Scientist: What surface does this 63-residue minibinder cover on its target, a TetR/AcrR family transcriptional regulator from Coprobacillaceae?

The target is: MDQKTDKRVIKTKHAIYKAFVELLNEKDINQITITDVAKRANINRKTFYNYYSDINDVMEEIENLVVAAFIKNIGTVEFTNMADFLTEIFIKFTETVNHDLEFYGLLFKTNNRSFLIVKIVDILKKYVQQRIEETETLDQKRFKVAVDLCIPGIISVYMNWFTNSYDYSIEELSSLLTDFILNGIQKNWPGN

The starting binder is: MSRLKKLIEQLYIEIMGVDEEDEEALEEFRSSEEFKELLEKAEGKDEVDVYVILFSYFLKRLR

This is the structural model for those sequences.
């Protein structure tokens, strides 16, 4: 529980992030003012300026925070085989989201989310590809195609699951996706 | 200050769990050979490559 001695700073920044993402669900980023954010976060403008120069600084920090949170958790997954690896990435992704369901729910529902999601997908794909290349495989061409198909697809499926597009538990969904991957991939990539 | 320097510091804070109010620790990091090396490795790379370089470094350091 070391986190309870933290940090008025963390609470204030989290309030700013939440306020900003709520506002992104209401209007375009270019229409969001510092006054809007401060009012929504129940802080004064001076408190906002203690942390940020403008609205774009808030967005940039959110992008960095979100990418860091996902990659930090996913980075603990070891490659064993493609199905187990992808399943563990699903679990780690969900764990990251579950840490702050309210924030991530708002973030993934915003109409302005497209740049953030593309950024997460691109970084994760390249990170996973690098991990596979370091593992030494016989067919890097096949691995690249598999990564390009599976990582964006898995992320899209979990994004939809999180926003209630599917009537499955995460365990059921993971099992279903593992089944799809194994039966579709196994013919061309048997058990490496 | 620069976008790359801000990113390196932000990821140091987030991944290593450093207190961002601890200005002494952050100044020590900004002055370190570690920071200088990360800057050199990431300079001139596209944004996705920068993230991958930095994450690979910090995740290895966490171990």
């Amino acid at each position: 529980m070391d986190q309870k001695t933290d940090k008025r700073v963390i609470k204030t920044k989290h309030a700013i992030y939440k306020a900003f993402v709520e506002l992104l669900n209401e209007k375009d980023i270019n229409q969001i003012t510092i006054t809007d954010v401060a009012k929504r976060a129940n802080i004064n403008r001076k408190t906002f300026y203690n942390y940020y120069s403008d609205i774009n600084d808030v967005m940039e920090e959110i992008e960095n925070l979100v990418v860091a949170a996902f990659i930090k958790n996913i980075g603990t997954v070891e490659f064993t085989n493609m199905a187990d690896f992808l399943t563990e990435i699903f679990i780690k992704f969900t764990e990251t989201v579950n840490h702050d369901l309210e924030f991530y729910g708002l973030l993934f529902k915003t109409n302005n989310r497209s740049f953030l999601i593309v950024k997460i997908v691109d970084i994760l794909k390249k990170y996973v590809q690098q991990r596979i290349e370091e593992t030494e495989t016989l067919d890097q061409k096949r691995f690249k195609v598999a990564v390009d198909l599976c990582i964006p697809g898995i992320i899209s499926v979990y994004m939809n699951w999180f926003t209630n597009s599917y009537d499955y538990s995460i365990e059921e969904l993971s099992s279903l996706l593992t089944d799809f991957i194994l039966n579709g991939i196994q013919k061309n990539w048997p058990g490496n | 200050m620069s976008r790359l320097k801000k990113l390196i510091e932000q990821l140091y804070i987030e991944i290593m769990g450093v207190d961002e109010e601890d200005e002494e620790a952050l100044e020590e990091f900004r002055s370190s050979e570690e920071f200088k090396e990360l800057l050199e490795k990431a300079e001139g790379k596209d944004e996705v490559d920068v993230y991958v370089i930095l994450f690979s470094y910090f995740l290895k350091r966490l171990r």

Colleague: It covers a helical face with a hydrophobic centre and charged edges, mainly using its own helices 1 and 4. All structures and binding effects here come from computation, not measurement. Each design mutates the best binder so far, the reference, and is compared with it.

Scientist: Is E21N with F55W and S56D better, worse or a tie?

Colleague: Worse, by prediction. In the reference, binder Glu21 touches target Val9, binder Phe55 lies on the hydrophobic centre, and binder Ser56 hydrogen-bonds to target Gln130. The new design cannot be placed reliably, so the cause is unclear.

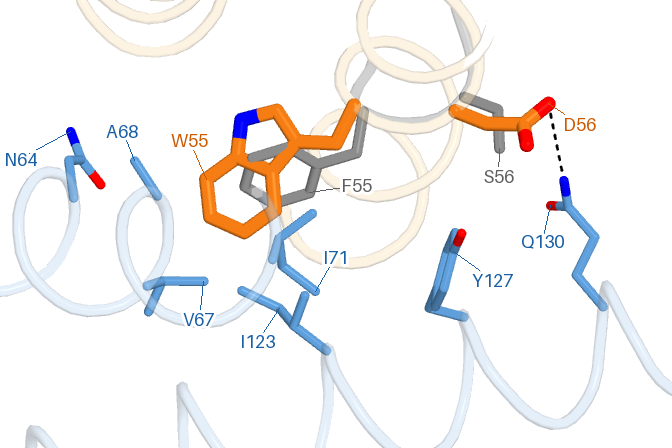
F55W and S56D near target Val67, Ile71 and Gln130, with old side chains gray, new ones orange and target residues blue. Each close-up shows one of several predicted models, with close polar atoms joined by dashes; the text counts only contacts that most of the models share.

Scientist: Do F55L, S56F and L62R tend to improve or spoil binding?

Colleague: They are predicted to improve it, and become the reference. On binder helix 4, Leu55 still meets target Val67 and Ile71, while Phe56 spreads over target Tyr127, Gln130 and Arg131. Binder Arg62 grazes target Lys72. The added aromatic contact may help, but no mutation is isolated.

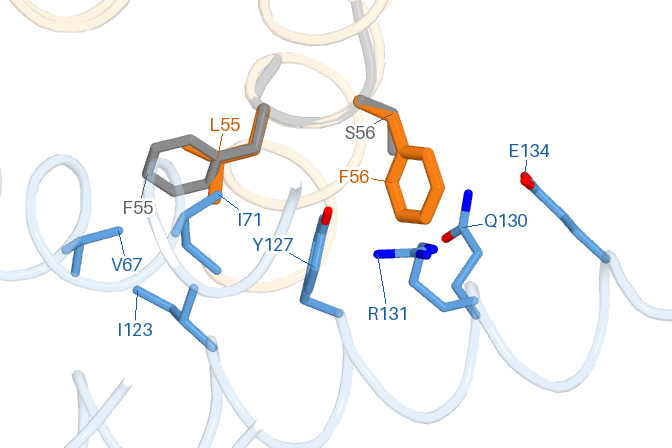
F55L and S56F beside target Val67, Ile71, Tyr127 and Gln130.

Scientist: Would I regret ordering R3Y, K6R and F56W together?

Colleague: Probably; predicted binding gets much worse. Binder Tyr3 loses the salt bridge to target Glu60, although binder Arg6 forms one there and binder Trp56 reaches target Glu134. The contacts hardly explain so large a drop.

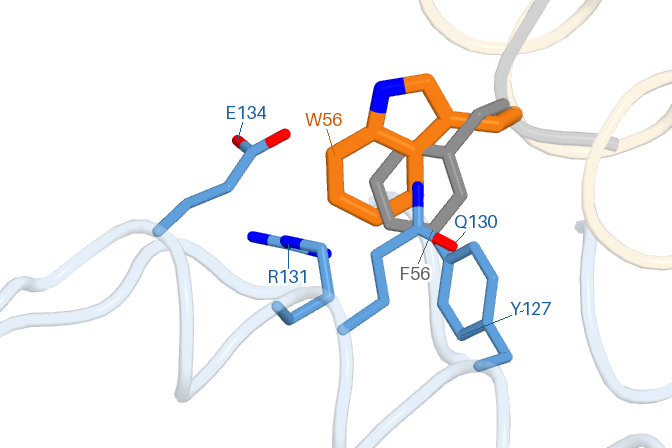
F56W beside target Tyr127, Gln130, Arg131 and Glu134.

Scientist: Does V48D weaken or strengthen the association?

Colleague: It weakens it greatly in the prediction. Binder Val48, on helix 4, rests against target Asp122, Ile123 and Lys126. No dependable pose emerges for aspartate, whose charge probably suits neither the isoleucine nor the neighbouring acid.

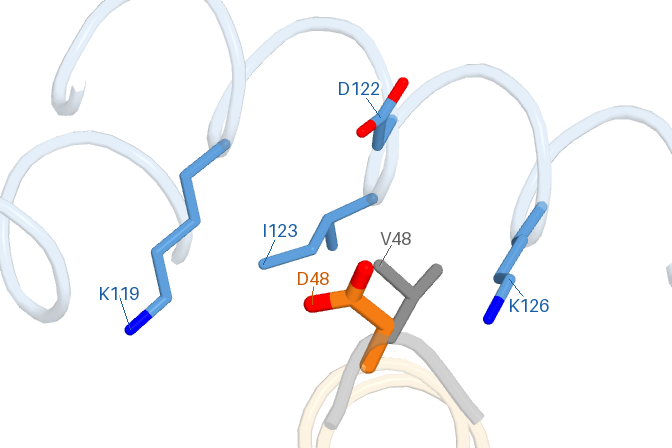
V48D among target Asp122, Ile123 and Lys126.

Scientist: Would L11M with E14V hurt how the binder sticks?

Colleague: Yes, it's predicted to hurt badly, leaving the pose uncertain. On helix 1 of the reference, Leu11 skims target Asn64 and Ala68. Binder Glu14 lies against target Leu65 and Ala68 and has a backbone hydrogen bond with target Lys72. Short, branched valine may fit this helical site poorly.

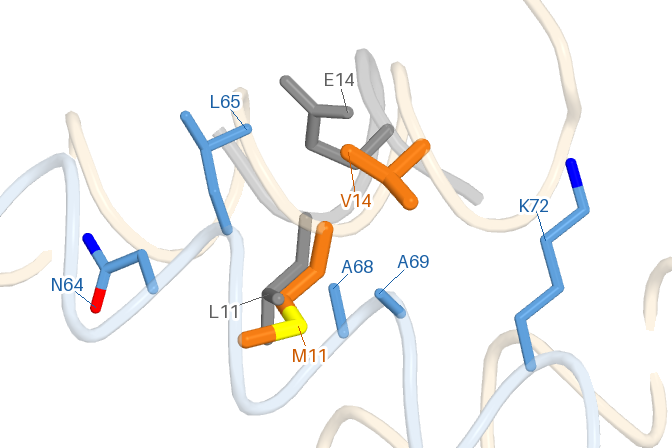
L11M and E14V facing target Asn64, Leu65, Ala68 and Lys72.

Scientist: Tag R3T as better, worse or a tie.

Colleague: Worse, as computed. Binder Arg3, on helix 1, pairs with target Glu60, whereas threonine makes no lasting contact. That salt bridge seems worth having even with the positive target Lys119 nearby.

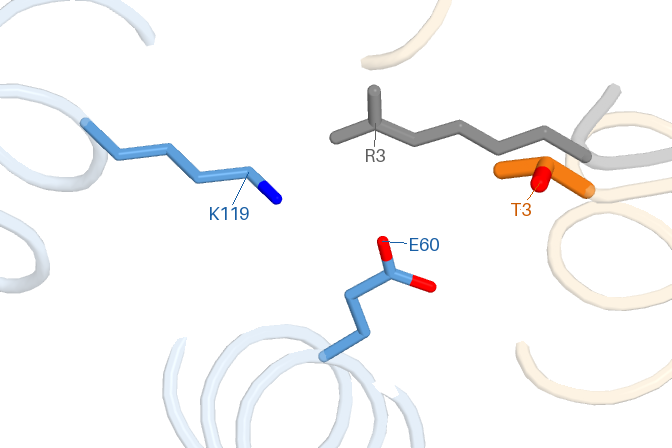
R3T near target Glu60 and Lys119.

Scientist: Tell me whether E14V with D46S improves or spoils binding.

Colleague: It is expected to spoil it severely, and no clear pose emerges. Binder Asp46, in a loop, has no stable target contact to lose. Suspicion falls on replacing binder Glu14 again, though E14V is not tested alone.

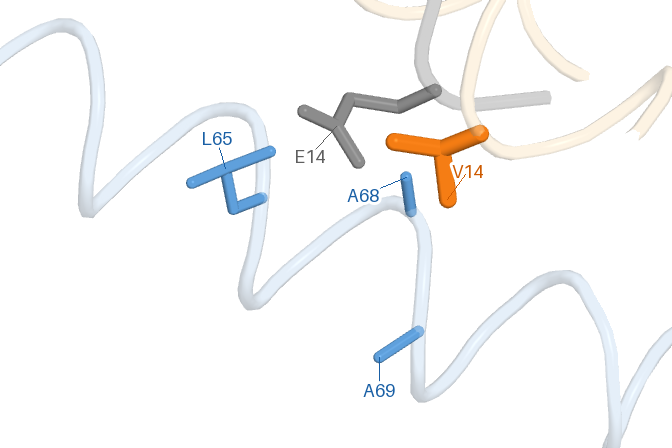
E14V opposite target Leu65, Ala68 and Ala69.

Scientist: Is L59T something I'd regret ordering?

Colleague: No, it improves predicted binding and joins the reference. Like leucine, binder Thr59 on helix 4 touches target Ile71 and Tyr127. It also meets target Gly75 and hydrogen-bonds to the tyrosine, suggesting a closer fit.

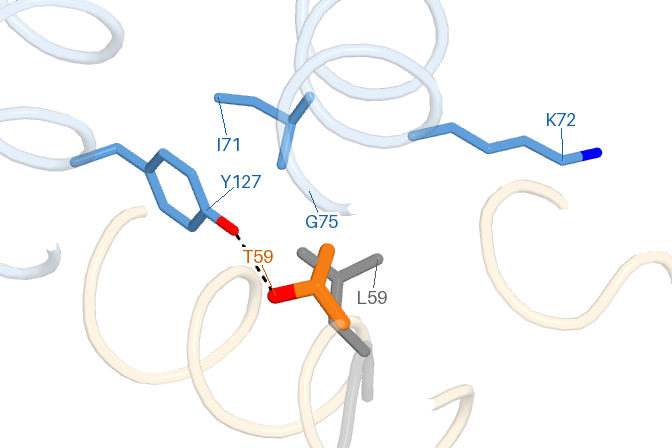
L59T beside target Ile71, Gly75 and Tyr127.

Scientist: Do L7N and Q10L weaken or strengthen the association?

Colleague: They weaken it in the model. On helix 1, binder Asn7 gains hydrogen bonds to target Glu60 and Asn64, but binder Leu10 loses those to target Asn64 and the backbone of target Glu61. Binder Glu20 also loses its salt bridge to target Lys13. The losses apparently outweigh the gains.

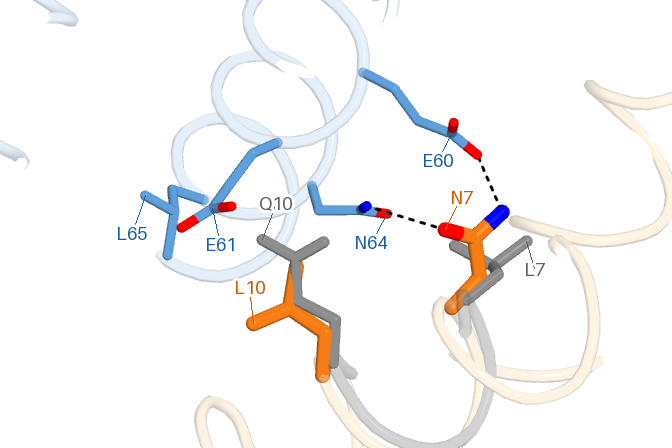
L7N and Q10L facing target Glu60, Glu61 and Asn64.

Scientist: Would V48D hurt on this newer reference?

Colleague: Yes, it's predicted to hurt a lot. Binder Asp48 forms a salt bridge with target Lys126, but gives up valine's contact with target Ile123 and sits near the negative target Asp122. Repulsion and lost hydrophobic contact probably cost more than the bridge repays.

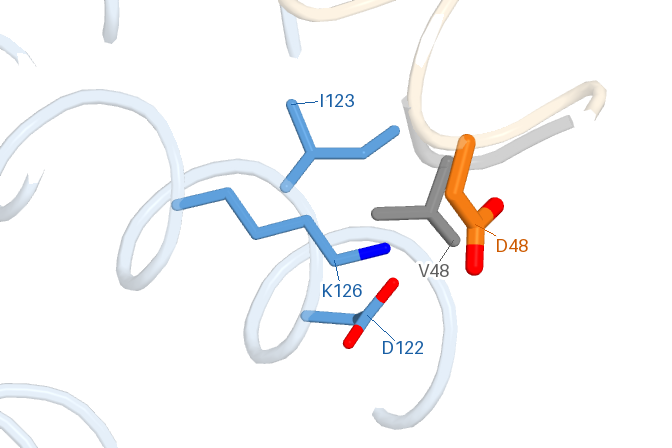
V48D beside target Asp122, Ile123 and Lys126.

Scientist: Q10N with V52Y: better, worse or a tie?

Colleague: Far worse, by prediction, with no trustworthy pose. Asparagine may be too short for the hydrogen bonds of binder Gln10. Tyrosine may also crowd the spot where binder Val52, on helix 4, meets target Lys126 and Gln130.

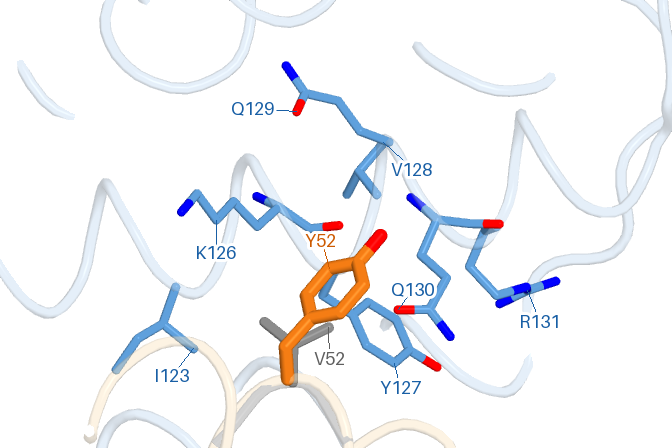
V52Y laid onto the reference pose, near target Lys126, Tyr127 and Gln130.

Scientist: Do L7R, E47L and R62K improve or spoil binding?

Colleague: They are predicted to spoil it. Binder Arg7 gains a salt bridge to target Glu63, but binder Leu47, on helix 4, cannot keep the one to target Lys119. Binder Tyr51 loses that lysine too, and binder Lys62 only brushes target Lys72. The losses around target Lys119 may be responsible.

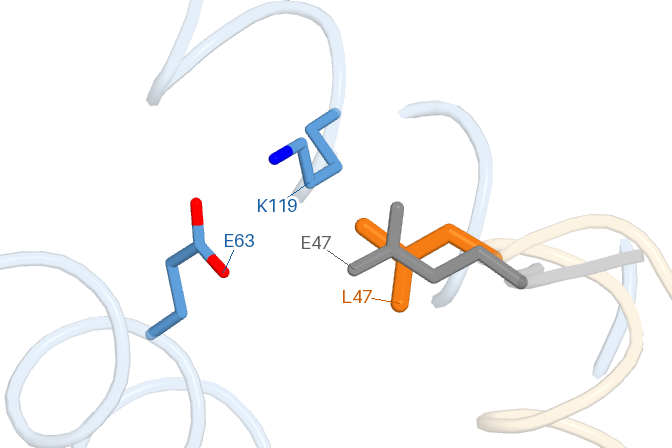
E47L near target Glu63 and Lys119.

Scientist: Would I regret ordering E20I with L55V?

Colleague: Probably; modelled binding gets worse. In the binder's loop, Ile20 gives up the salt bridge to target Lys13, and the shorter binder Val55 no longer reaches target Val67. Either loss could matter.

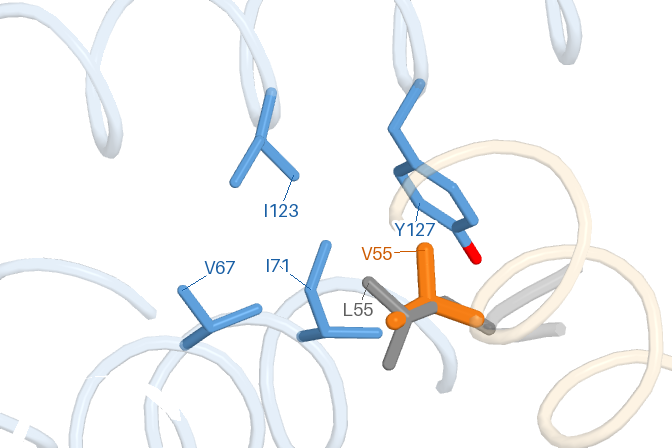
L55V facing target Val67, Ile71 and Tyr127.

Scientist: Does K60L weaken or strengthen the association?

Colleague: It is predicted to weaken it sharply. Binder Lys60, on helix 4, forms a salt bridge with target Glu134, while leucine finds no lasting partner. As the only mutation, it suggests that this charge pair matters considerably.

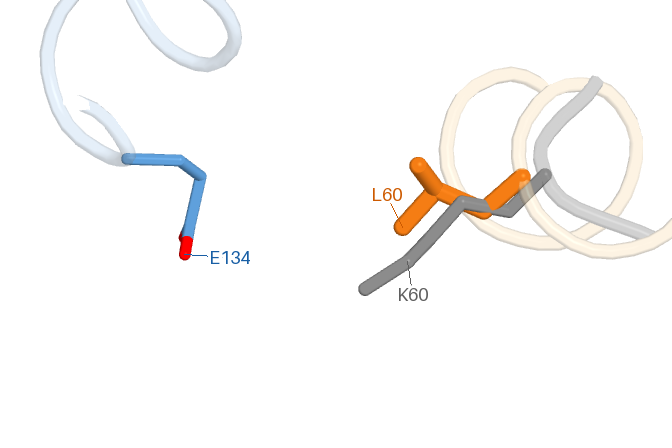
K60L near target Glu134.

Scientist: Would F56T with T59I hurt how it sticks?

Colleague: No, it's expected to help, and both enter the reference. Binder Thr56 trades the ring's broad contact for a hydrogen bond to target Gln130. Binder Ile59 keeps target Ile71 and Gly75 but loses the hydrogen bond to target Tyr127, a residue binder Val52 now touches again. Neither the ring nor that lost bond seems essential in this combination.

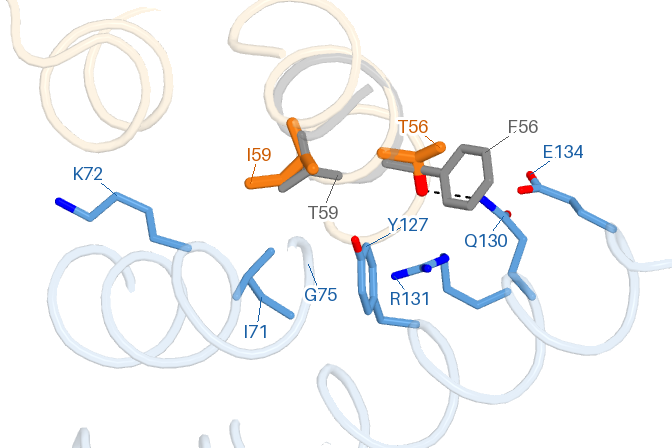
F56T and T59I beside target Ile71, Gly75, Tyr127 and Gln130.

Scientist: How would you tag I15L, Y51L and L55F together?

Colleague: Far worse, as computed, with the pose unresolved. In the reference, binder Ile15 on helix 1 touches target Lys72, and binder Tyr51 hydrogen-bonds to target Asn64 while lying against target Lys119 and Ile123. Leucine cannot make that bond, but either of the other mutations could contribute.

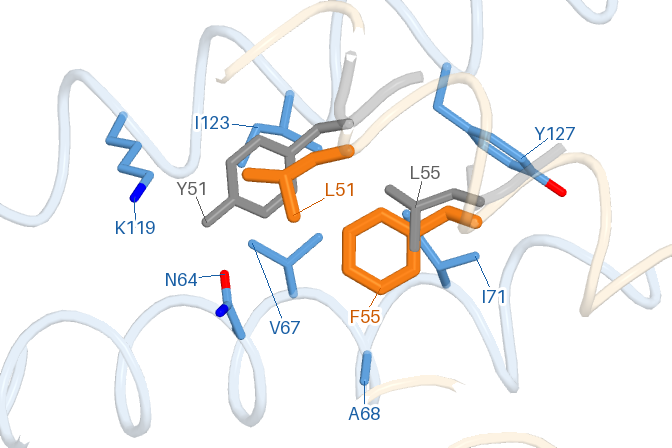
Y51L and L55F near target Asn64, Val67, Ile71 and Ile123.

Scientist: Do E20P, Y51I and T56F tend to improve or spoil binding?

Colleague: They spoil it badly in the prediction. Binder Pro20 loses the salt bridge to target Lys13, and binder Ile51 keeps only target Ile123. Binder Phe56 regains its broad contact, apparently without compensating. The binder's tyrosine again looks important, though it is not isolated.

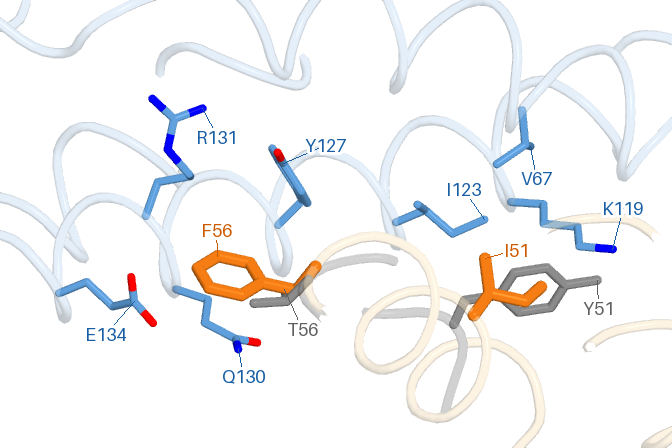
Y51I and T56F near target Lys119, Ile123, Tyr127 and Gln130.

Scientist: Is R3M with L11F and E47P an order I'd regret?

Colleague: Probably; predicted binding gets far worse. Binder Phe11 settles against target Asn64 and Ala68, but binder Met3 and Pro47 forfeit the salt bridges to target Glu60 and Lys119, respectively. Extra nonpolar contact seems a poor exchange for them.

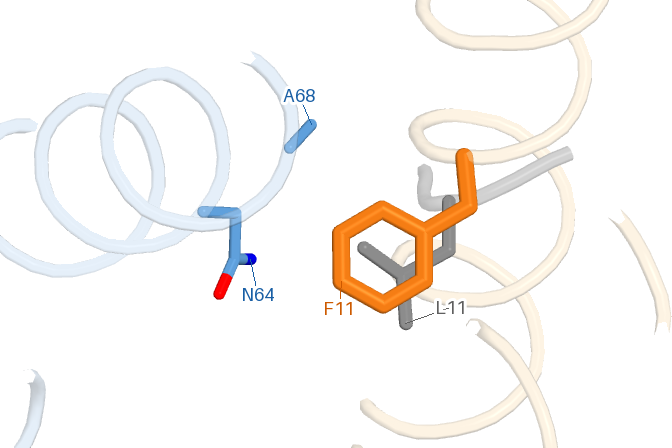
L11F facing target Asn64 and Ala68.

Scientist: Which design is best overall?

Colleague: The one carrying F55L, S56T, L59I and L62R relative to the start. It is predicted to bind far better than the starting binder, with a confidently modelled interface.

Its sequence is: MSRLKKLIEQLYIEIMGVDEEDEEALEEFRSSEEFKELLEKAEGKDEVDVYVILLTYFIKRRR

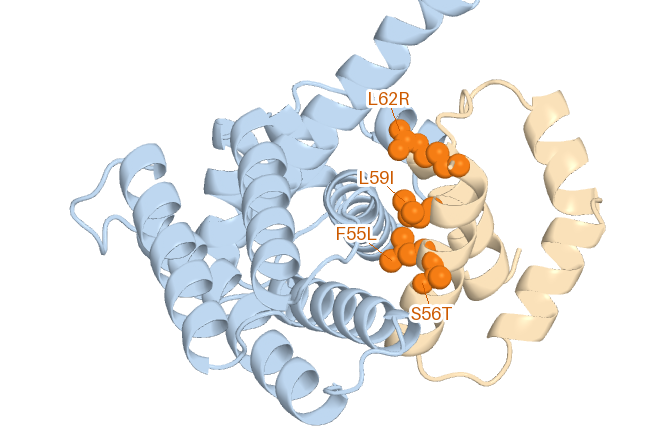
The whole final complex, with the target pale blue, the binder pale orange and side chains that differ from the start as orange spheres.

Scientist: What does this target want from a binder?

Colleague: The predictions favor aliphatic side chains along binder helix 4: Val48 against target Ile123, Val52 against target Tyr127, Leu55 against target Val67 and Ile71, and Ile59 against target Ile71 and Gly75. Threonine also serves at binder position 59, so branching near the backbone may suit it.

They favor hydrogen bonds from binder Gln10 and Tyr51 to target Asn64, and from binder Thr56 to target Gln130, with binder Glu14 kept beside target Ala68. Around the edge they favor opposite charges: binder Arg3 with target Glu60, binder Lys60 with target Glu134, binder Glu20 with target Lys13, and binder Glu47 with target Lys119.

The clearest things to avoid, judging from single mutations, are aspartate at binder position 48 and losing the positive charge at positions 3 or 60. Less certainly, because those mutations come in groups, the predictions disfavor valine at binder position 14, an aliphatic replacement for binder Tyr51, and trading the other polar pairings for nonpolar contact.